Biochemist: A lone tryptophan sits on a strand in this site on LSm5, the U6 snRNA-associated Sm-like protein. The target sequence is: MSSTILPLELIDRCIGSRIWVIMKTGREFTGKLLGFDDYVNMVLEDVTEFETTAEGQKVTNLKQTLLNGNQICMLVPGGNGPDP

The binder is a nanobody, starting as: ELQLVESGGGLVQAGGSLTVSCAASGFTFSNYLMGWSRQAPGKERELVAGILSDGGTYYADTVKGRFTISRDNAKNTLYLQMNSLKPEDTAMYYCARLGFNILDRSWQPYYWGQGTQVTVSG

Co-folded model of the target and the binder:
């Protein structure tokens, strides 16, 4: 019938790999996905955070971060963050 | 420079076959979820097929069984083999990088090329 890949199945395949996460607030993160729960709360490591402000893009590096699933808008497997 | 360049479109009779391809450059192609969208005149863009970096595939019900998506990561090339073409398949076909929109629970293009026209007559 359908070969559709469900969102949680895609996320599960990303464990151990880099992913680009776009938040509802417009903040973006790249990092290695360590794990997630049923609410899509995620722990990333080796993280780069991108924030677009009126003065330009602010980039912050974090060793690890917890992303709240209810704030996540889009996931991009393998993504390196905002394109040029 | 990041680019997706589609080719292989053309005029084909109903029931016929056509393969379109997409040359990718400027990014690590093998890391990305890729797909094909199409837009017919006066209609909204429709995602017709997607392919994961590991080869897993997705097809819209409207094309399942007739279309086959594939990728050659060594050549940075994405393909769509279209068989049993129908007039309603007439559209501009776009190679795209895809993400998963959590709110919509769907695969969604976020970057795409200029497209290649496929016209199915008869």

Structural biologist: Every structure and outcome here is computed, with no lab measurement behind it. Numbering runs sequentially along each chain and follows no antibody scheme.

Biochemist: Does N31T+F100M leave the binder's predicted affinity intact?

Structural biologist: Predicted affinity actually increases, so this candidate becomes the parent sequence, the one to beat. In CDR1, T31 keeps the contact with target G78 and adds a hydrogen bond to its backbone. In CDR3, M100 rests on target P7 and pairs backbones with L75, as phenylalanine does. The new bond plausibly helps, but neither swap is isolated.

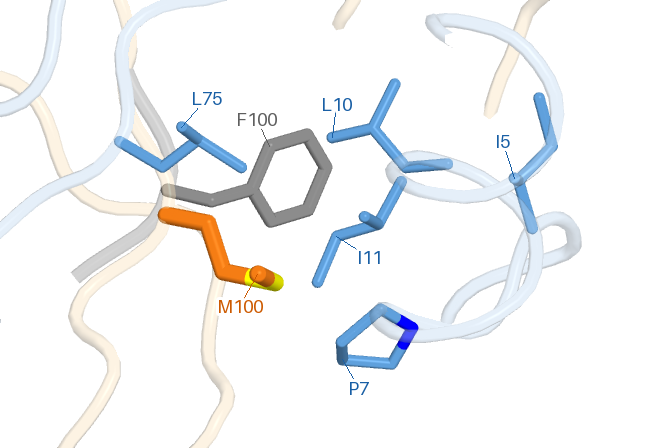
F100M, with the old side chain gray, the new one orange, and target residues including P7, I11 and L75 blue. Only one of the repeated predictions is pictured each time, with dashes for its possible hydrogen bonds; the text counts only contacts that most of the models share.

Biochemist: Would T31I+D54L be predicted to bind more weakly than the parent sequence, or more strongly?

Structural biologist: Much more weakly, most likely. The candidate has no reliable placement. Its hydrocarbon side chains cannot reproduce T31's hydrogen bond to target G78 or, in CDR2, D54's salt bridge to target R13, which may explain the drop.

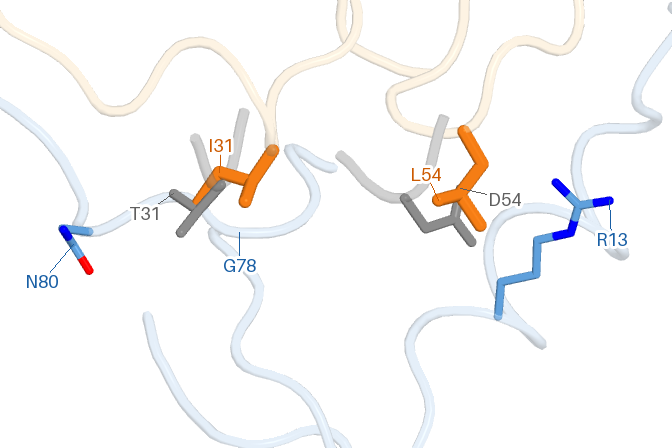
T31I+D54L beside target R13, G78 and N80.

Biochemist: What would you expect T31N+G99V to do to binding, if anything?

Structural biologist: Probably weaken it greatly, and no trustworthy complex emerges. Asparagine at binder position 31 lacks the bond to target G78 in the starting design. Binder G99 only grazes target M74 and L75, but a branched valine might strain the CDR3 loop there.

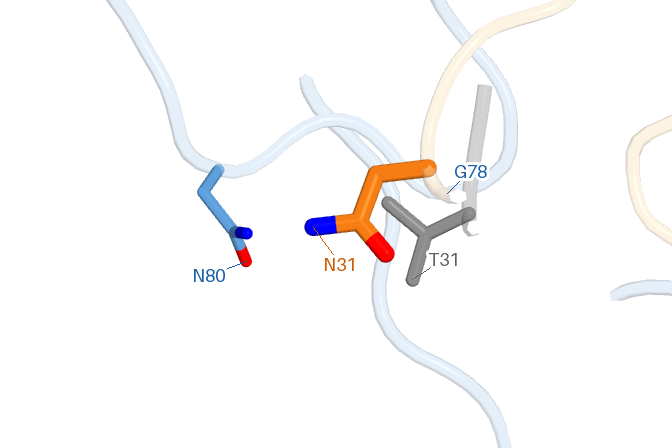
T31N near target G78 and N80.

Biochemist: Would you expect L33V+G99K to loosen the binder's hold?

Structural biologist: Yes, the modelled hold loosens. V33 still meets target P77, and K99 reaches target M74 and V76. Binder N101 and R105 gain contacts too, yet T31 loses both its bond and its packing with target G78, and binder Y32 leaves target V76. CDR3's gains seem to come at CDR1's expense.

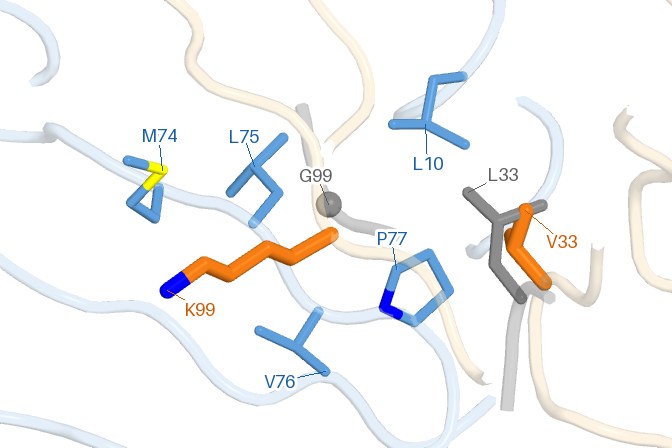
L33V+G99K among target M74, L75, V76 and P77.

Biochemist: Weaker or stronger with Y32A+L52V?

Structural biologist: Weaker, by prediction, with an uncertain bound arrangement. In the parent sequence, Y32 lies against target V76 and G79 and hydrogen-bonds to the N80 backbone, while L52 in CDR2 touches target R13. Shortening both side chains presumably sacrifices some of that.

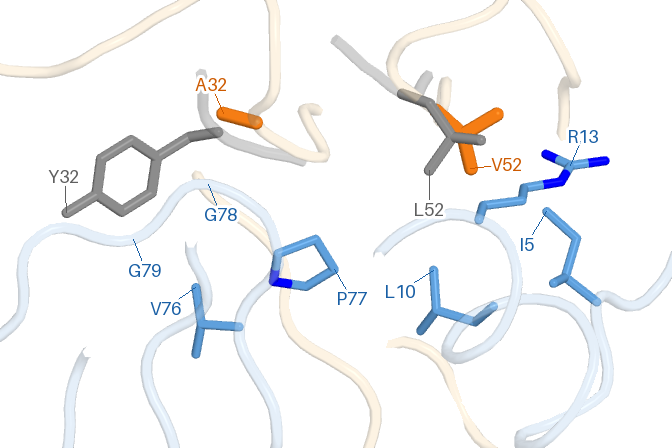
Y32A+L52V with target R13, V76 and G79.

Biochemist: Gain, loss or no change from I102V?

Structural biologist: A predicted gain, and the swap joins the parent sequence. In CDR3, V102 keeps isoleucine's contacts with target I72, C73 and L75, including the backbone bond to C73, and adds V40 and M74. Binder M100 now leans on target L75 and binder R105 bonds to target D38's backbone, although binder L52 leaves target R13. One carbon less may let the loop settle more snugly against the strand.

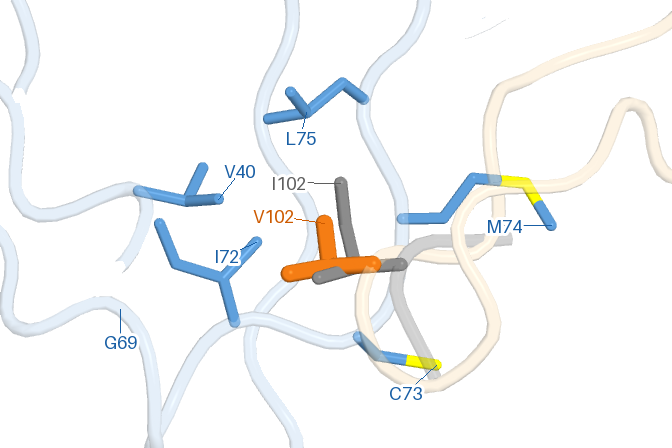
I102V among target V40, I72, C73, M74 and L75.

Biochemist: Does predicted affinity survive Y58I+R105G intact?

Structural biologist: No, computed affinity drops. Binder position 58, in CDR2, trades target T4 for I5, and G105 loses the bond to target D38, merely brushing P7. Binder L52 regains target R13, apparently without making up the difference. Either swap could be responsible.

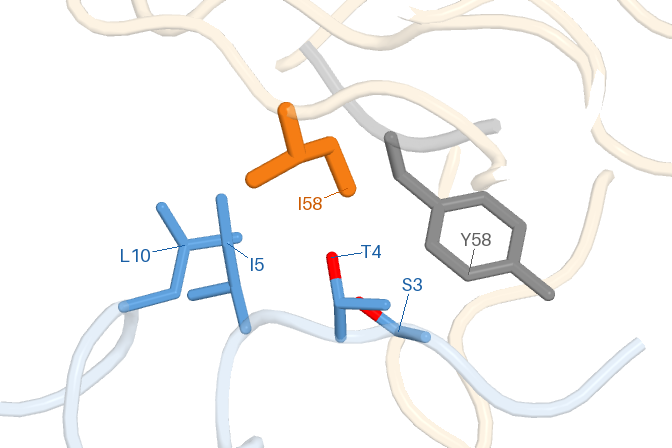
Y58I beside target S3, T4, I5 and L10.

Biochemist: Would L98A+N101M be predicted weaker than the parent sequence, or stronger?

Structural biologist: Far weaker, most likely, and it finds no dependable fit. L98 hardly reaches target V76, and N101 hardly reaches target C73, so direct contacts don't explain this. One or both may support the shape of CDR3.

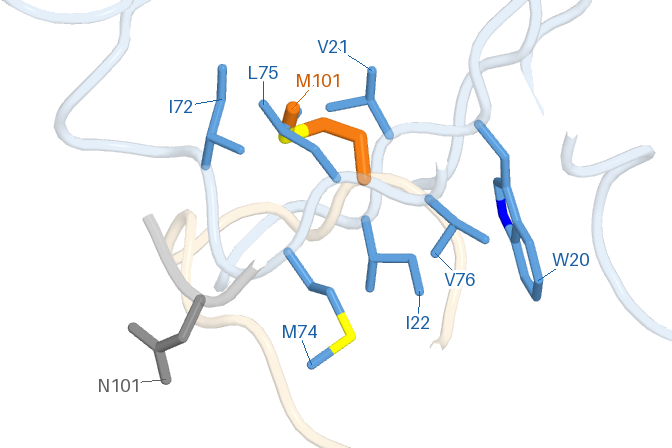
N101M, overlaid on the parent sequence's pose, near target W20, I22, I72 and M74.

Biochemist: What is G99V+R105G expected to do to binding strength?

Structural biologist: Probably reduce it sharply. The placement is unreliable, but glycine cannot supply R105's side-chain bond to target D38. Valine also adds bulk and restricts the backbone where G99 skims target M74, L75 and V76, possibly disturbing the strand pairing next door.

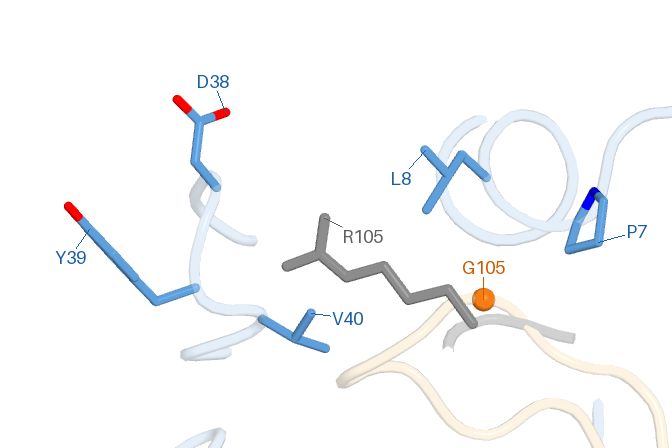
R105G, overlaid on the parent sequence's pose, near target D38, Y39 and V40.

Biochemist: Would you expect M100V to loosen the hold on the target?

Structural biologist: No, the predicted hold is about the same, and the parent sequence keeps methionine. Valine retains target P7 and the backbone bond to L75 but gives up packing against I11 and L75. Meanwhile, binder L33 picks up target L10 and P77. That may compensate, and backbone pairing needs no particular side chain length.

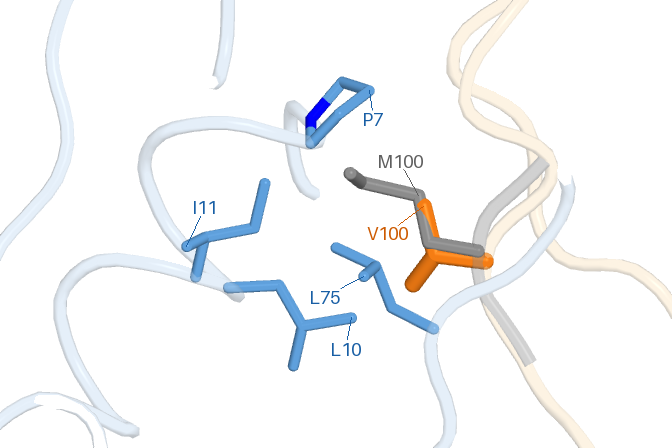
M100V with target P7, L10, I11 and L75.

Biochemist: Weaker or stronger: the binder with G99L+R105F?

Structural biologist: Much weaker in the prediction, with no convincing complex. Leucine may crowd the target strand around M74 that glycine skims, and phenylalanine cannot donate arginine's hydrogen bond to target D38.

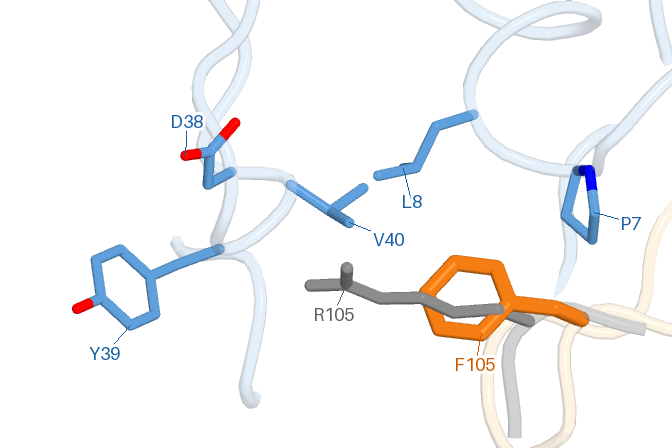
R105F near target P7, L8, D38 and Y39.

Biochemist: Gain, loss or no change from Y32F+V102I?

Structural biologist: A large predicted loss, leaving the binding geometry unresolved. Y32 sits against target W20, V76 and G79 and bonds to the N80 backbone. Phenylalanine keeps the ring but lacks the hydroxyl, while V102I undoes an earlier gain. Both could contribute.

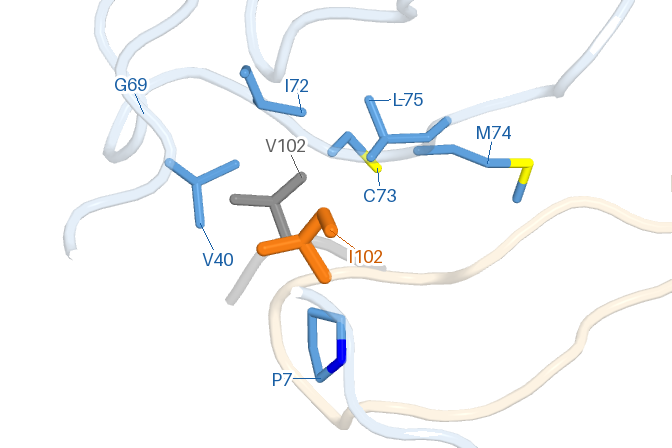
V102I among target V40, I72, C73 and L75.

Biochemist: Does Y32Q+Y58S leave computed affinity intact?

Structural biologist: No, expected affinity falls steeply. Q32 only skirts target V76 through G79, losing W20 and the N80 bond. S58 gives up target T4 and scarcely reaches I5. Binder L33 gains target P77, seemingly a poor exchange for two aromatic rings.

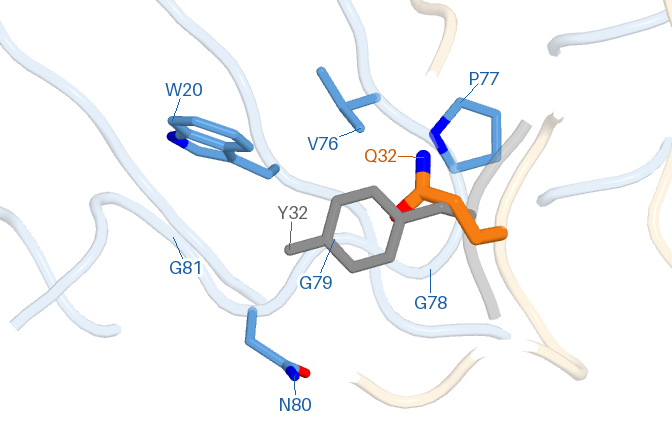
Y32Q, from the double swap, beside target W20, V76, G79 and N80.

Biochemist: Would Y32Q alone be expected to bind more weakly than the parent sequence, or more strongly?

Structural biologist: Far more weakly, most likely, so this swap suffices for a large predicted drop. Glutamine makes only glancing contact with target V76 and P77. Binder T31 stops packing against target G78, and binder L52 leaves target I5 and L10, though binder M100 gains L10. Glutamine can form hydrogen bonds, but apparently cannot replace tyrosine's broad ring and reach.

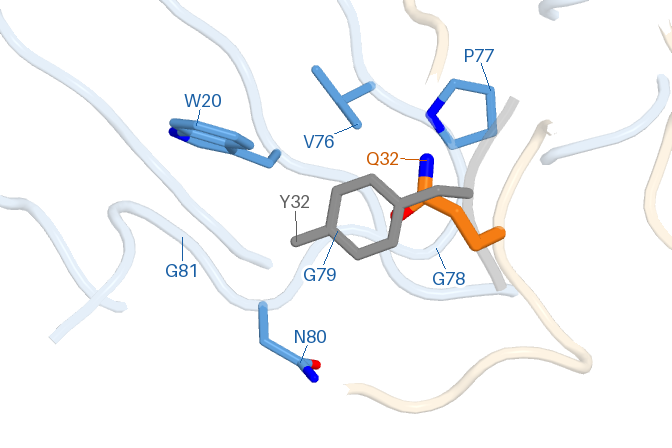
Y32Q alone, with target W20 and V76 through G81.

Biochemist: What effect, if any, do you expect from T31I+M100F?

Structural biologist: Binding is predicted to weaken. I31 still touches target G78 but loses the hydrogen bond. F100 keeps methionine's contacts with target P7, I11 and L75, backbone bond included, while binder Y32, L33 and L52 adjust their packing. I suspect the missing threonine hydroxyl, though the pair cannot establish that.

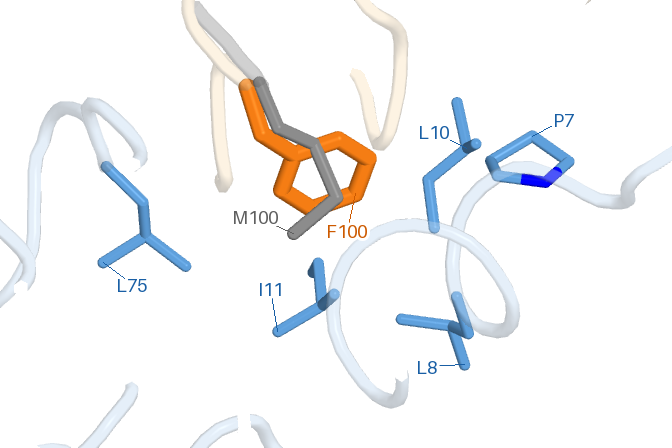
M100F, from T31I+M100F, near target P7, I11 and L75.

Biochemist: Would you expect S106V to loosen the hold?

Structural biologist: No, the modelled hold is essentially unchanged, and serine stays in the parent sequence. Either side chain at this CDR3 position only brushes target P7. With so little contact, going from a small polar group to a hydrophobic one seems to matter little.

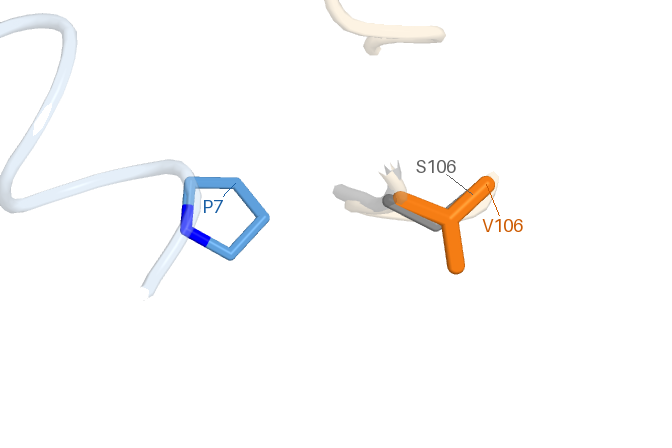
S106V beside target P7.

Biochemist: Weaker or stronger with T57A+M100F?

Structural biologist: Far stronger, by prediction, and this candidate becomes the parent sequence. In CDR2, T57 lightly brushes target S2 through I5, whereas A57 makes no consistent contact. The binder shifts on the target, and F100 meets target L8 instead of P7, keeping I11, L75 and the backbone bond. Binder L33 and Y58 gain target L6, binder L47 in the framework takes over target I5 from binder L52, and binder Q108 leaves target M74. Alanine may give the target's N-terminal segment room to resettle, but neither swap earns the credit alone.

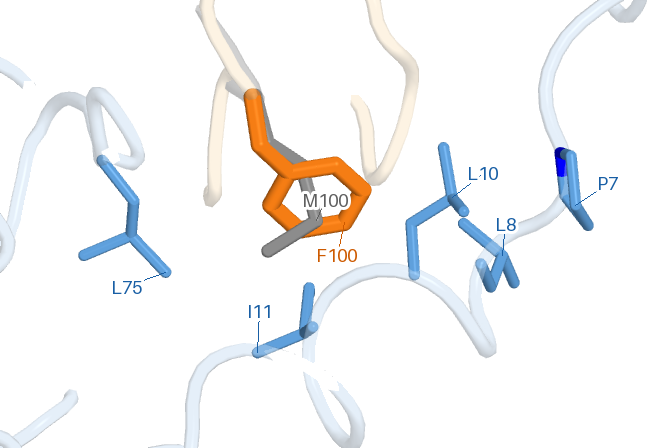
M100F, from T57A+M100F, near target P7, L8, I11 and L75.

Biochemist: Gain, loss or no change from L33G+W107L?

Structural biologist: A large predicted loss, with no credible docking arrangement. In the parent sequence, L33 touches target L6, while W107 in CDR3 spans target L6, L10, I11 and P77 and hydrogen-bonds to the P7 backbone. Glycine removes the first side chain entirely, and leucine has neither tryptophan's broad surface nor its ring nitrogen. Together they probably hollow out this hydrophobic cluster.

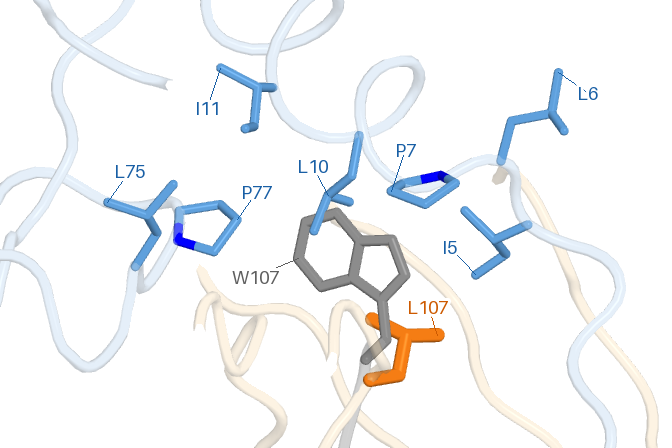
W107L among target L6, P7, L10, I11 and P77.

Biochemist: Which candidate comes out best overall?

Structural biologist: The one made by T57A+M100F, which ranks far above the start and has a confidently predicted interface. Position 100 is back to phenylalanine, so the net change is N31T+T57A+I102V. Its sequence is: ELQLVESGGGLVQAGGSLTVSCAASGFTFSTYLMGWSRQAPGKERELVAGILSDGGAYYADTVKGRFTISRDNAKNTLYLQMNSLKPEDTAMYYCARLGFNVLDRSWQPYYWGQGTQVTVSG

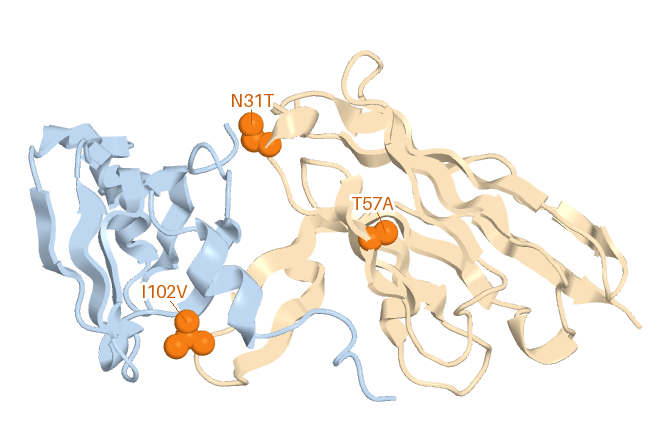
The whole final complex, with the target pale blue, the binder pale orange, and the side chains that differ from the start as orange spheres.

Biochemist: So what does this target want from a binder?

Structural biologist: The predictions favor a CDR3 that lies along the target strand, with backbone hydrogen bonds from binder position 100 to target L75 and from 102 to target C73. Valine suits 102 better than isoleucine. Position 100 accepts several hydrophobic side chains, with phenylalanine doing best in the company of A57.

In CDR1, they favor T31 bonding to the backbone of target G78, and especially Y32, whose ring covers target W20, V76 and G79 while its hydroxyl reaches N80. Binder W107, L33, L52 and Y58 meet the hydrophobic stretch from target L6 to I11. Salt bridges join binder D54 to target R13 and binder R97 to target D83, though neither is tested alone.

The clearest swap to avoid is Y32Q, and every other candidate lacking that tyrosine also falls. So do all those that enlarge G99 or replace T31, L33, L52, D54, Y58, L98, N101, R105 or W107 in the binder. Those swaps come only in pairs, so the blame is uncertain, but the predictions favor leaving these residues in place.